The target, UPF0235 protein DDZ37_03685 from Spirochaetota, poses a problem of mixed chemistry: its site sets greasy leucines and isoleucines beside charged glutamates and arginines. An antibody must cover the former without burying the latter unpaired. All structures and binding changes here are a computational model's predictions, not observations.

Target sequence, possibly one domain of the protein: MKRSSSQCWVERGTAIVRDDLDAKLRYLGPALRQEKEGTVLAVTVLPHASQNVVAGFRNGRLLVKVSTAPEKGKANEAVLELVAEFLGIAPSALRLLRGQTSRNKFILLQRIG

Starting antibody Fv: VH: QVQLQQSGSEMARPGASVKLPCKASGDTNTGVLIHWVKQRHGHGPEWIGNILSGTGSTNYAEKFKNKVTLTVDRSSRTVYMHLSRLTSEDSAVYYCTRDDIIVGLTYWGQGTSLTVSS VL: DILMTQTPLSLPVSLGDQASISCRSSQNLLSSYGINFLEWYLQRPGQSPKLLIYKASNRASGVPDRFSGSGSGTDFTLKISRVEAEDLGIYYCFQTRTYRLTFGGGTKLEIK

Folding the sequences together gives this model.
Amino acid sequence: MKRSSSQCWVERGTAIVRDDLDAKLRYLGPALRQEKEGTVLAVTVLPHASQNVVAGFRNGRLLVKVSTAPEKGKANEAVLELVAEFLGIAPSALRLLRGQTSRNKFILLQRIG
Amino acid sequence: QVQLQQSGSEMARPGASVKLPCKASGDTNTGVLIHWVKQRHGHGPEWIGNILSGTGSTNYAEKFKNKVTLTVDRSSRTVYMHLSRLTSEDSAVYYCTRDDIIVGLTYWGQGTSLTVSS
Amino acid sequence: DILMTQTPLSLPVSLGDQASISCRSSQNLLSSYGINFLEWYLQRPGQSPKLLIYKASNRASGVPDRFSGSGSGTDFTLKISRVEAEDLGIYYCFQTRTYRLTFGGGTKLEIK
Repeated sequence: MKRSSSQCWVERGTAIVRDDLDAKLRYLGPALRQEKEGTVLAVTVLPHASQNVVAGFRNGRLLVKVSTAPEKGKANEAVLELVAEFLGIAPSALRLLRGQTSRNKFILLQRIG
Repeated sequence: QVQLQQSGSEMARPGASVKLPCKASGDTNTGVLIHWVKQRHGHGPEWIGNILSGTGSTNYAEKFKNKVTLTVDRSSRTVYMHLSRLTSEDSAVYYCTRDDIIVGLTYWGQGTSLTVSS
Repeated sequence: DILMTQTPLSLPVSLGDQASISCRSSQNLLSSYGINFLEWYLQRPGQSPKLLIYKASNRASGVPDRFSGSGSGTDFTLKISRVEAEDLGIYYCFQTRTYRLTFGGGTKLEIK
């Protein structure tokens, strides 16, 4: 019964949340780079998409589609929010390191735990 | 075990500035995310902003971006919250708290009680 | 910013009662990847807040299983199955869905 497993679900949910993050970070591996600031995610942004989505990789960069117009600030926030949502972490934990005015962006990933 | 050490009480006059410390102890990690929270007596908490201690990169709530500056001294592993042009509205308890990032705000300082009065 | 509304403002109980606290957000806290960015905190008198629940339904380490969180999207509930004296205080919901984080106004759990 689903209710009888709720305590198991919560413990499995906690383990699943951490395991899911590890799997997502492994998936992001092709676009991850180690820099002096820390681990950096290289992203290429396609604006004017029908939905916000992580769309795989192109040329060693994470391809991210956003529905937001190409205005600098709005696109940047949408990209950070999408990446944070993908990772299951709060958007305020991410930083845009470089590429504020470019479709090629670099996002600083915080150390977790 | 992680602990965040804050000063217990601070007093200031209107118009002055203060600098509130938050020092991590027992922490082997660098580059932690520290949030600051304001709580006036009889009110709920308000999120002020956060700082990534490894880079000094900050985010602020709109309400506080012209009142508060967050800084870090990496050598002492201390984050500081600077409040300027103090008024009685700034009298509150100020908490610093460390974000686990996955779990949330798991480690809290004891809070600094700031009193701004003539 | 996302407005967080808690009800009731005050919840008088007897020890051993079940308690139920509601939190409503002005915007959807459910991400497209199925995560609700909603947390619950307890602040006992004279203490710092303590994390109880994260991602709407996960208990933080050391939190007794009499605490449970539920809900999704814009409506969330914290339940305490058997209130104990140590559970008294003010409960806050907290959203981390957006770049600017916000607390709810609080619900005071107190003895009748």

Numbering is sequential along each chain. Antibody residues are marked heavy or light, and all others are the target's. Each variant is made from, and compared with, the parent sequence, the best design so far.

## Variant 1

Would phenylalanine in place of heavy Leu33, with valine in place of heavy Ile101, help or hurt predicted binding? Hurt, badly.

Heavy Leu33 rests on target Ala93, while heavy Ile101 nestles among Ile89, Ala93, Gln110 and Ile112. The variant has no reliable placement. The ring may crowd its spot, or valine may underfill a greasy one.

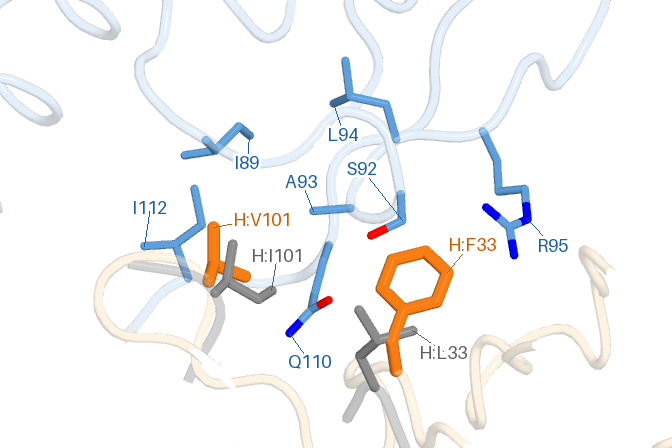
Heavy Phe33 and Val101 near target Ile89, Ala93, Gln110 and Ile112, with old side chains gray, new ones orange and the target blue. These views use one predicted model apiece and draw its polar contacts as dashes; the text follows the consensus of the predictions, so the two can differ.

## Variant 2

With glutamine in place of heavy Ile101 and serine in place of light Arg97, does predicted binding match, exceed or fall short of the parent's? It falls far short.

No dependable complex emerges. Glutamine brings a polar amide to target Ile89 and Ile112, and serine cannot reproduce the arginine's salt bridge with Glu85. Either could be costly.

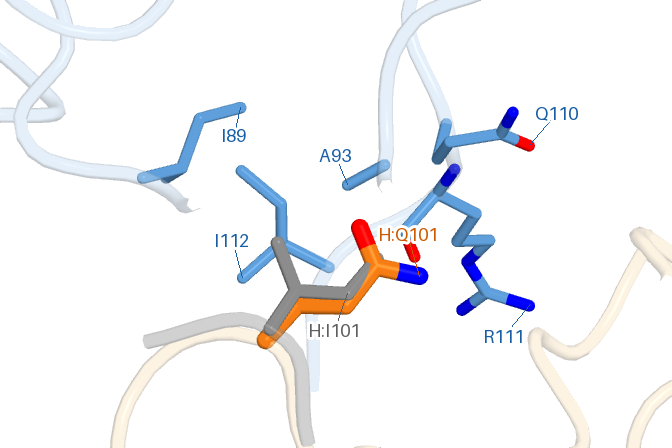
Heavy Gln101, overlaid on the parent's pose, near target Ile89, Ala93, Gln110 and Ile112.

## Variant 3

Any predicted penalty from histidine in place of light Tyr33 and glycine in place of light Asn58? Essentially none, and no bonus either, so the parent stays.

Histidine keeps the tyrosine's contact with target Phe86 but loses Glu85, and glycine gives up a faint touch on Gly13. Light Ile35 gains packing on Gly88 and light Tyr99 a hydrogen bond to Leu94's backbone, perhaps offsetting the lost bonds from heavy Arg98 and Asp100 to Gly113.

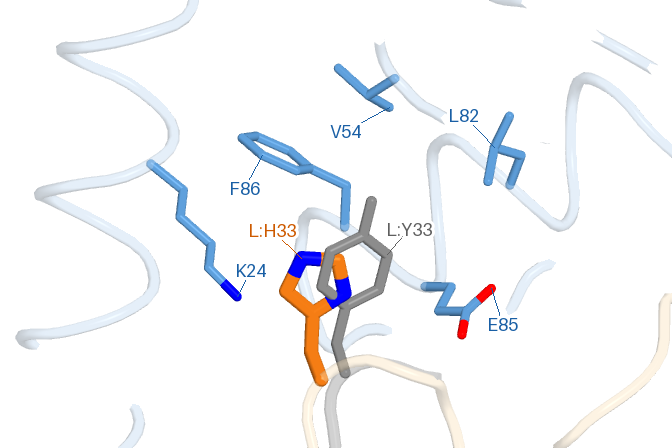
Light His33 near target Leu82, Glu85 and Phe86.

## Variant 4

Where is a variant with tyrosine in place of heavy Asn50 and leucine in place of light Asn58 predicted to stand? Far behind the parent.

Its binding position is uncertain. Heavy Asn50 hydrogen-bonds to target Arg95, where a bulky ring may not fit. Light Asn58 only grazes Gly13, making it the less likely cause.

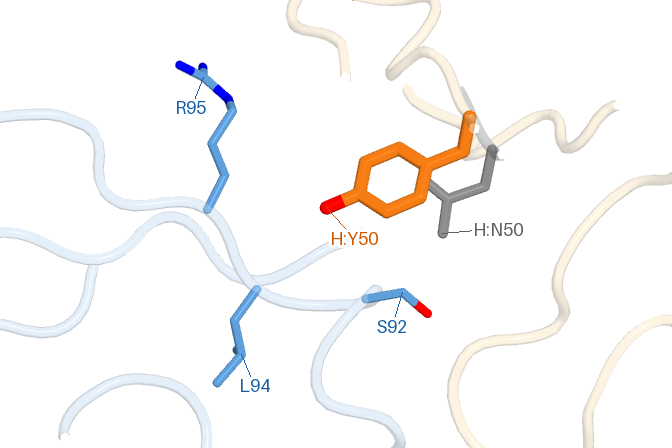
Heavy Tyr50 near target Ser92, Leu94 and Arg95.

## Variant 5

Would aspartates in place of heavy Ile51 and heavy Asn59 likely compromise the antibody's hold? Yes, severely, the model predicts.

Both original residues brush target Arg95, and heavy Asn59 also Ser92. Acids might seem to suit an arginine, yet no convincing complex forms. These faint contacts explain little, though a charge replacing isoleucine could unsettle the antibody's own loop.

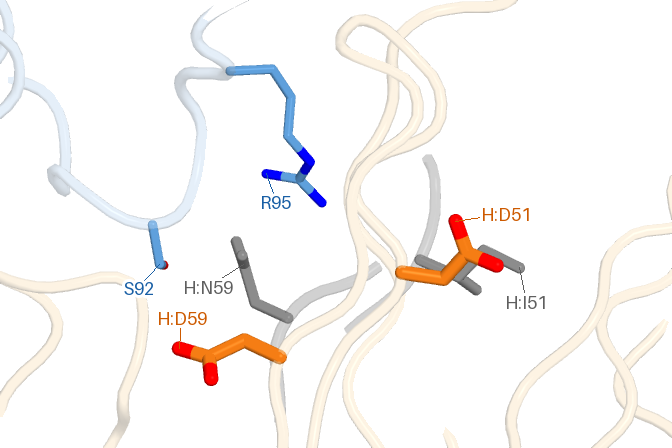
Heavy Asp51 and Asp59, overlaid on the parent's pose, near target Ser92 and Arg95.

## Variant 6

Would leucines in place of heavy Ile51 and heavy Ile101 help or hurt the modelled interaction? Hurt.

Size and greasiness are preserved, yet the model cannot settle on a pose. Heavy Ile51 scarcely reaches the target, so suspicion falls on heavy Ile101, whose branching may matter against target Ile89 and Ile112.

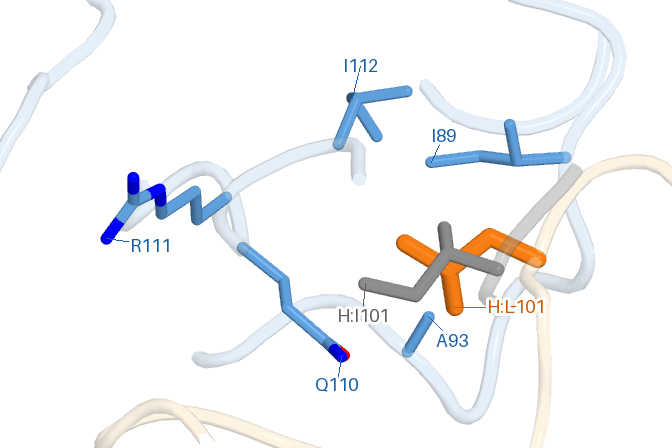
Heavy Leu101 near target Ile89, Ala93, Gln110 and Ile112.

## Variant 7

Given glutamate in place of heavy Leu33 and aspartate in place of heavy Leu52, is the parent's computed binding retained, exceeded or diminished? Greatly diminished.

The leucines cover target Ala93 and Gln110, respectively, and the variant finds no trustworthy fit. Pressing acids against these uncharged residues would probably shed water with little in return.

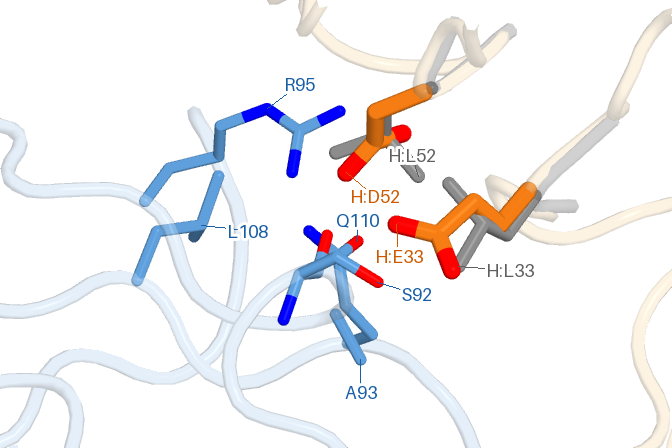
Heavy Glu33 and Asp52, overlaid on the parent's pose, near target Ala93, Arg95 and Gln110.

## Variant 8

Is any binding penalty expected from lysine in place of light Tyr33 and isoleucine in place of light Thr96? Yes, a large one.

The pose becomes unreliable. Lysine could pair with target Glu85 but lacks the ring that both tyrosine and histidine lay against Phe86. Light Thr96 only skims Ala90 and Pro91, though a bulkier residue there may contribute.

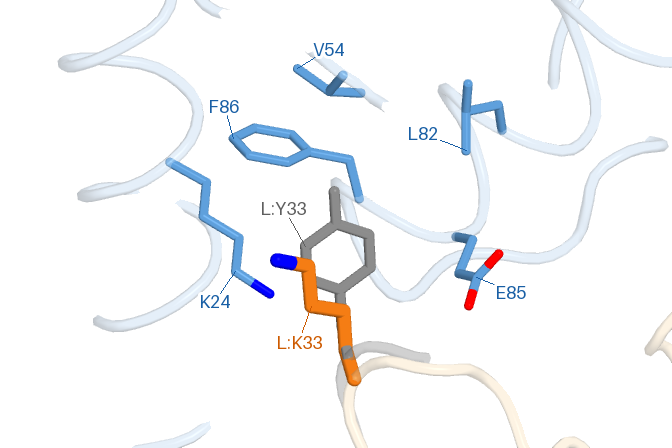
Light Lys33 near target Leu82, Glu85 and Phe86.

## Variant 9

How does predicted binding compare with serine in place of heavy Asp100 and valine in place of light Phe37? It trails the parent's by far.

Heavy Asp100 forms a salt bridge with target Arg18, and light Phe37 lies across Gly88, Ile89 and Ala90. The variant has no clear placement, plausibly from losing the charge pair, the broad ring or both.

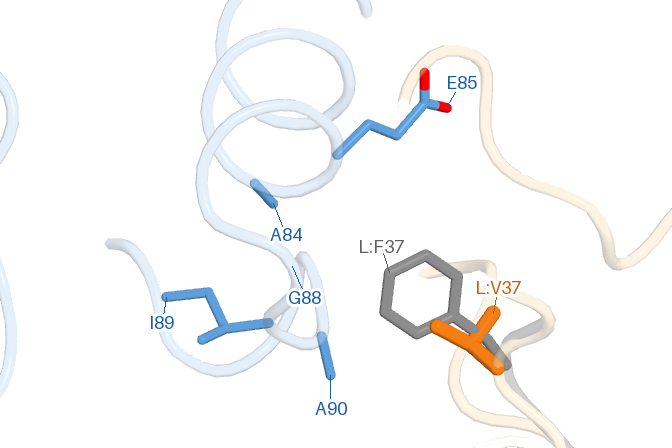
Light Val37, overlaid on the parent's pose, near target Gly88, Ile89 and Ala90.

## Variant 10

Would valine in place of heavy Leu33 and isoleucine in place of light Tyr99 likely weaken the hold? Unlikely; it is predicted to tighten, and this variant becomes the parent sequence.

Valine keeps the contact with target Ala93. Isoleucine retains Leu80 and Pro91 and trades Ser92 for Glu77 and Glu81, while light Arg100 gains a salt bridge with Glu77. The hydrogen bonds to Gly113 go, as does heavy Ile102's packing on Ile112. Smaller side chains may let the antibody settle closer to this helix.

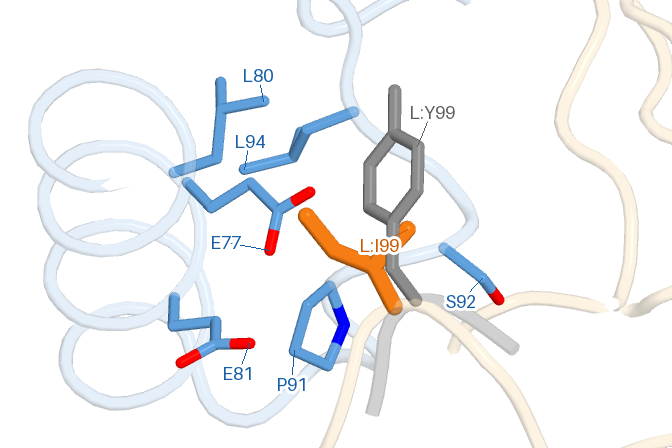
Light Ile99 near target Glu77, Leu80, Glu81 and Pro91.

## Variant 11

Would glutamine in place of heavy Asp27 and lysine in place of heavy Ser57 help or hurt in the model? Hurt, greatly.

No credible pose remains. Heavy Asp27 has no steady target contact, but heavy Ser57 packs against Arg95 and hydrogen-bonds to it through backbone and side chain. Lysine probably adds unwelcome bulk and like charge.

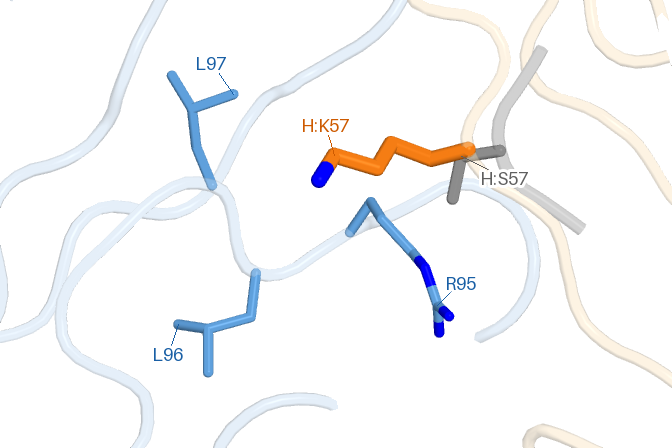
Heavy Lys57 near target Arg95, Leu96 and Leu97.

## Variant 12

With tryptophan in place of heavy Val32 and leucine in place of heavy Ile102, does predicted binding keep, beat or miss the parent's level? It misses widely.

Heavy Val32 just reaches target Gln110, and heavy Ile102 sits against Val17 and Leu21. With the variant's placement uncertain, tryptophan's bulk and leucine's different branching are both possible causes.

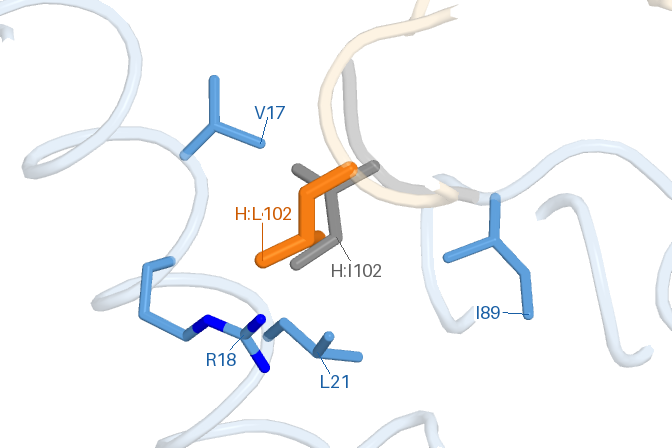
Heavy Leu102, overlaid on the parent's pose, near target Val17, Arg18 and Leu21.

## Variant 13

Any computed penalty from leucine in place of light Ile99 and proline in place of light Leu101? None; it is a bonus, and both mutations are carried forward.

Leucine keeps target Glu77, Leu80 and Pro91 but drops Glu81, and proline preserves the contact with Ser92. Heavy Ile101 loses Ala93. These contacts do not explain the gain, though proline may stiffen the loop usefully.

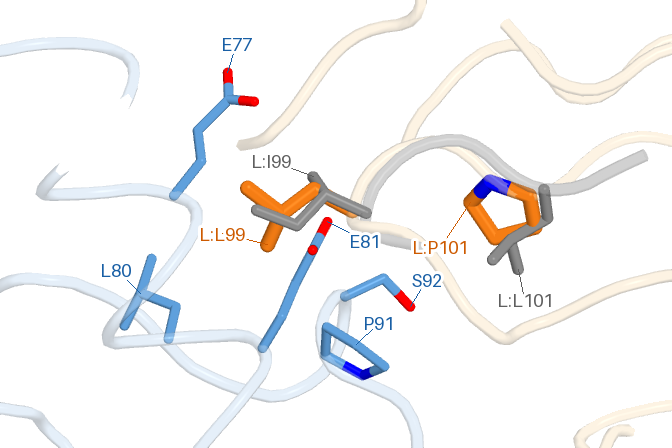
Light Leu99 and Pro101 near target Glu77, Leu80, Pro91 and Ser92.

## Variant 14

Where do glutamate in place of light Ser31 and glycine in place of light Ser32 leave predicted binding? Far behind the parent's.

Light Ser31 packs against target Glu85, so its replacement puts two negative charges together, which probably repel. Glycine, like the serine before it, only grazes Glu85. Light Arg97 gains a salt bridge with Glu81 but stops packing on Glu85, while light Phe37 loses Ile89 and light Tyr54 its hydrogen bond to Thr14.

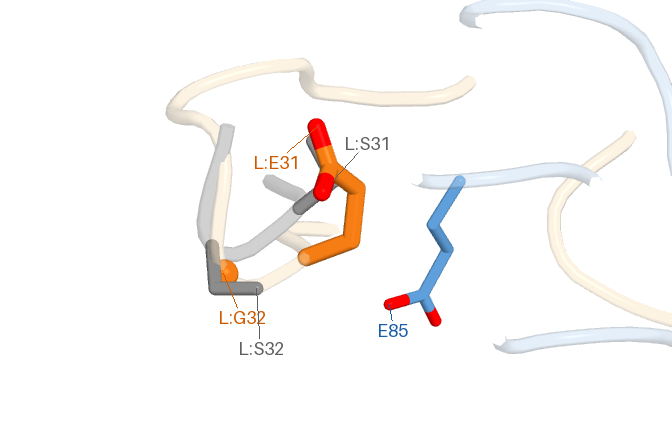
Light Glu31 and Gly32 near target Glu85.

## Variant 15

Would glutamate in place of heavy Asp99 and threonine in place of light Ile35 likely loosen the hold? No, the model expects it to tighten, making this the parent sequence.

The longer acid just reaches target Ala90 and Ala93, where aspartate has no steady contact. Threonine brushes Gly88 as isoleucine does. Heavy Val33 gains packing on Gln110, while heavy Gly31 loses a backbone hydrogen bond there and light Arg97 its packing on Glu85. These small shifts leave the gain largely unexplained.

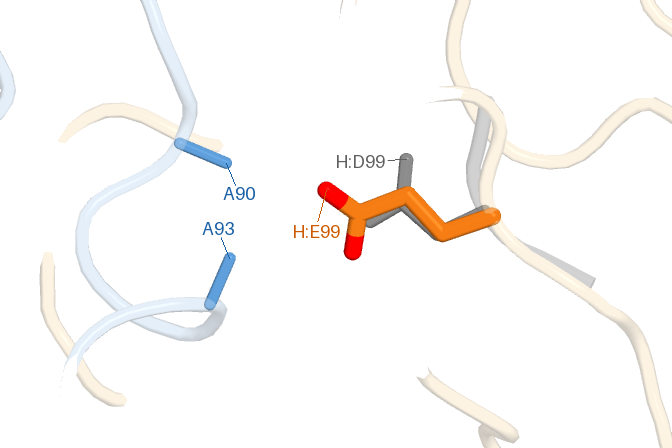
Heavy Glu99 near target Ala90 and Ala93.

## Variant 16

Would methionine in place of light Phe37 and serine in place of light Leu99 help or hurt predicted binding? Hurt, by a wide margin.

Methionine keeps target Ile89 but loses the ring's contacts with Glu85 and Gly88. Serine adds a side-chain hydrogen bond to Glu81 yet abandons Leu80 and Pro91, and light Arg100's salt bridge with Glu77 disappears. One new bond apparently cannot repay these losses.

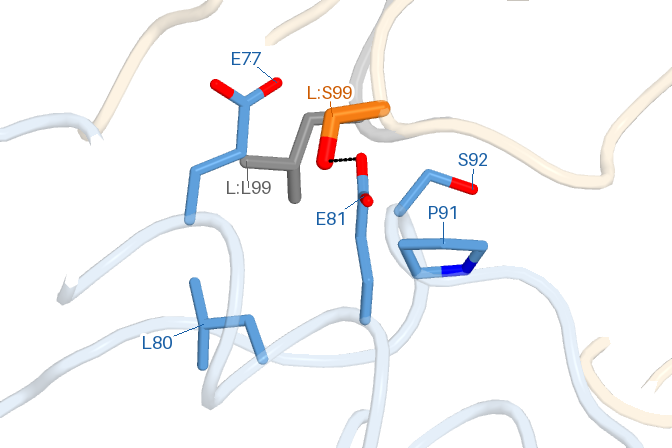
Light Ser99 near target Glu77, Leu80, Glu81 and Pro91.

## What the target wants

The best design is variant 15, carrying heavy Val33 and Glu99 and light Thr35, Leu99 and Pro101. It has a confidently modelled interface and is predicted to bind far better than the start.

Its sequence: VH: QVQLQQSGSEMARPGASVKLPCKASGDTNTGVVIHWVKQRHGHGPEWIGNILSGTGSTNYAEKFKNKVTLTVDRSSRTVYMHLSRLTSEDSAVYYCTREDIIVGLTYWGQGTSLTVSS VL: DILMTQTPLSLPVSLGDQASISCRSSQNLLSSYGTNFLEWYLQRPGQSPKLLIYKASNRASGVPDRFSGSGSGTDFTLKISRVEAEDLGIYYCFQTRTLRPTFGGGTKLEIK

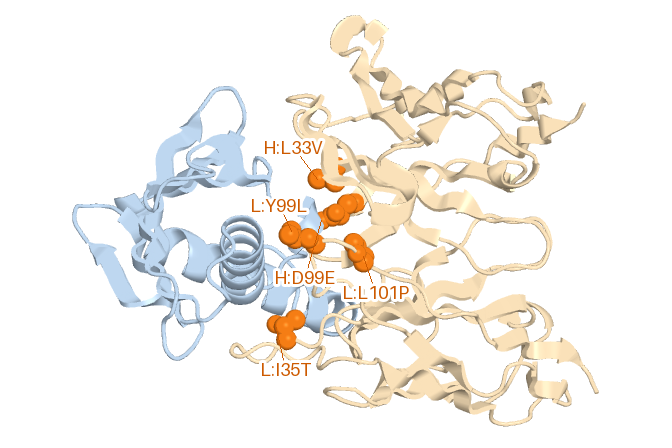
The final complex, with the target pale blue, the antibody pale orange and side chains that differ from the start as orange spheres.

Because the mutations come in pairs, preferences at single positions are inferences. The predictions favor branched, greasy side chains at the core: heavy Ile101 against target Ile89 and Ile112, heavy Ile102 against Val17 and Leu21, heavy Val33 against Gln110, and leucine or isoleucine at light 99 against Leu80 and Pro91. Rings suit light 37, over Gly88 and Ile89, and light 33, against Phe86.

Among polar contacts, they favor small hydrogen-bonding residues at heavy 50 and 57 for target Arg95, and light Arg97 and Arg100 opposite Glu85 and Glu77. They argue against like charges beside Glu85 or Arg95, extra bulk at heavy 33 or 50, polar replacements for greasy contacts, and even conservative swaps of the two heavy-chain isoleucines at 101 and 102.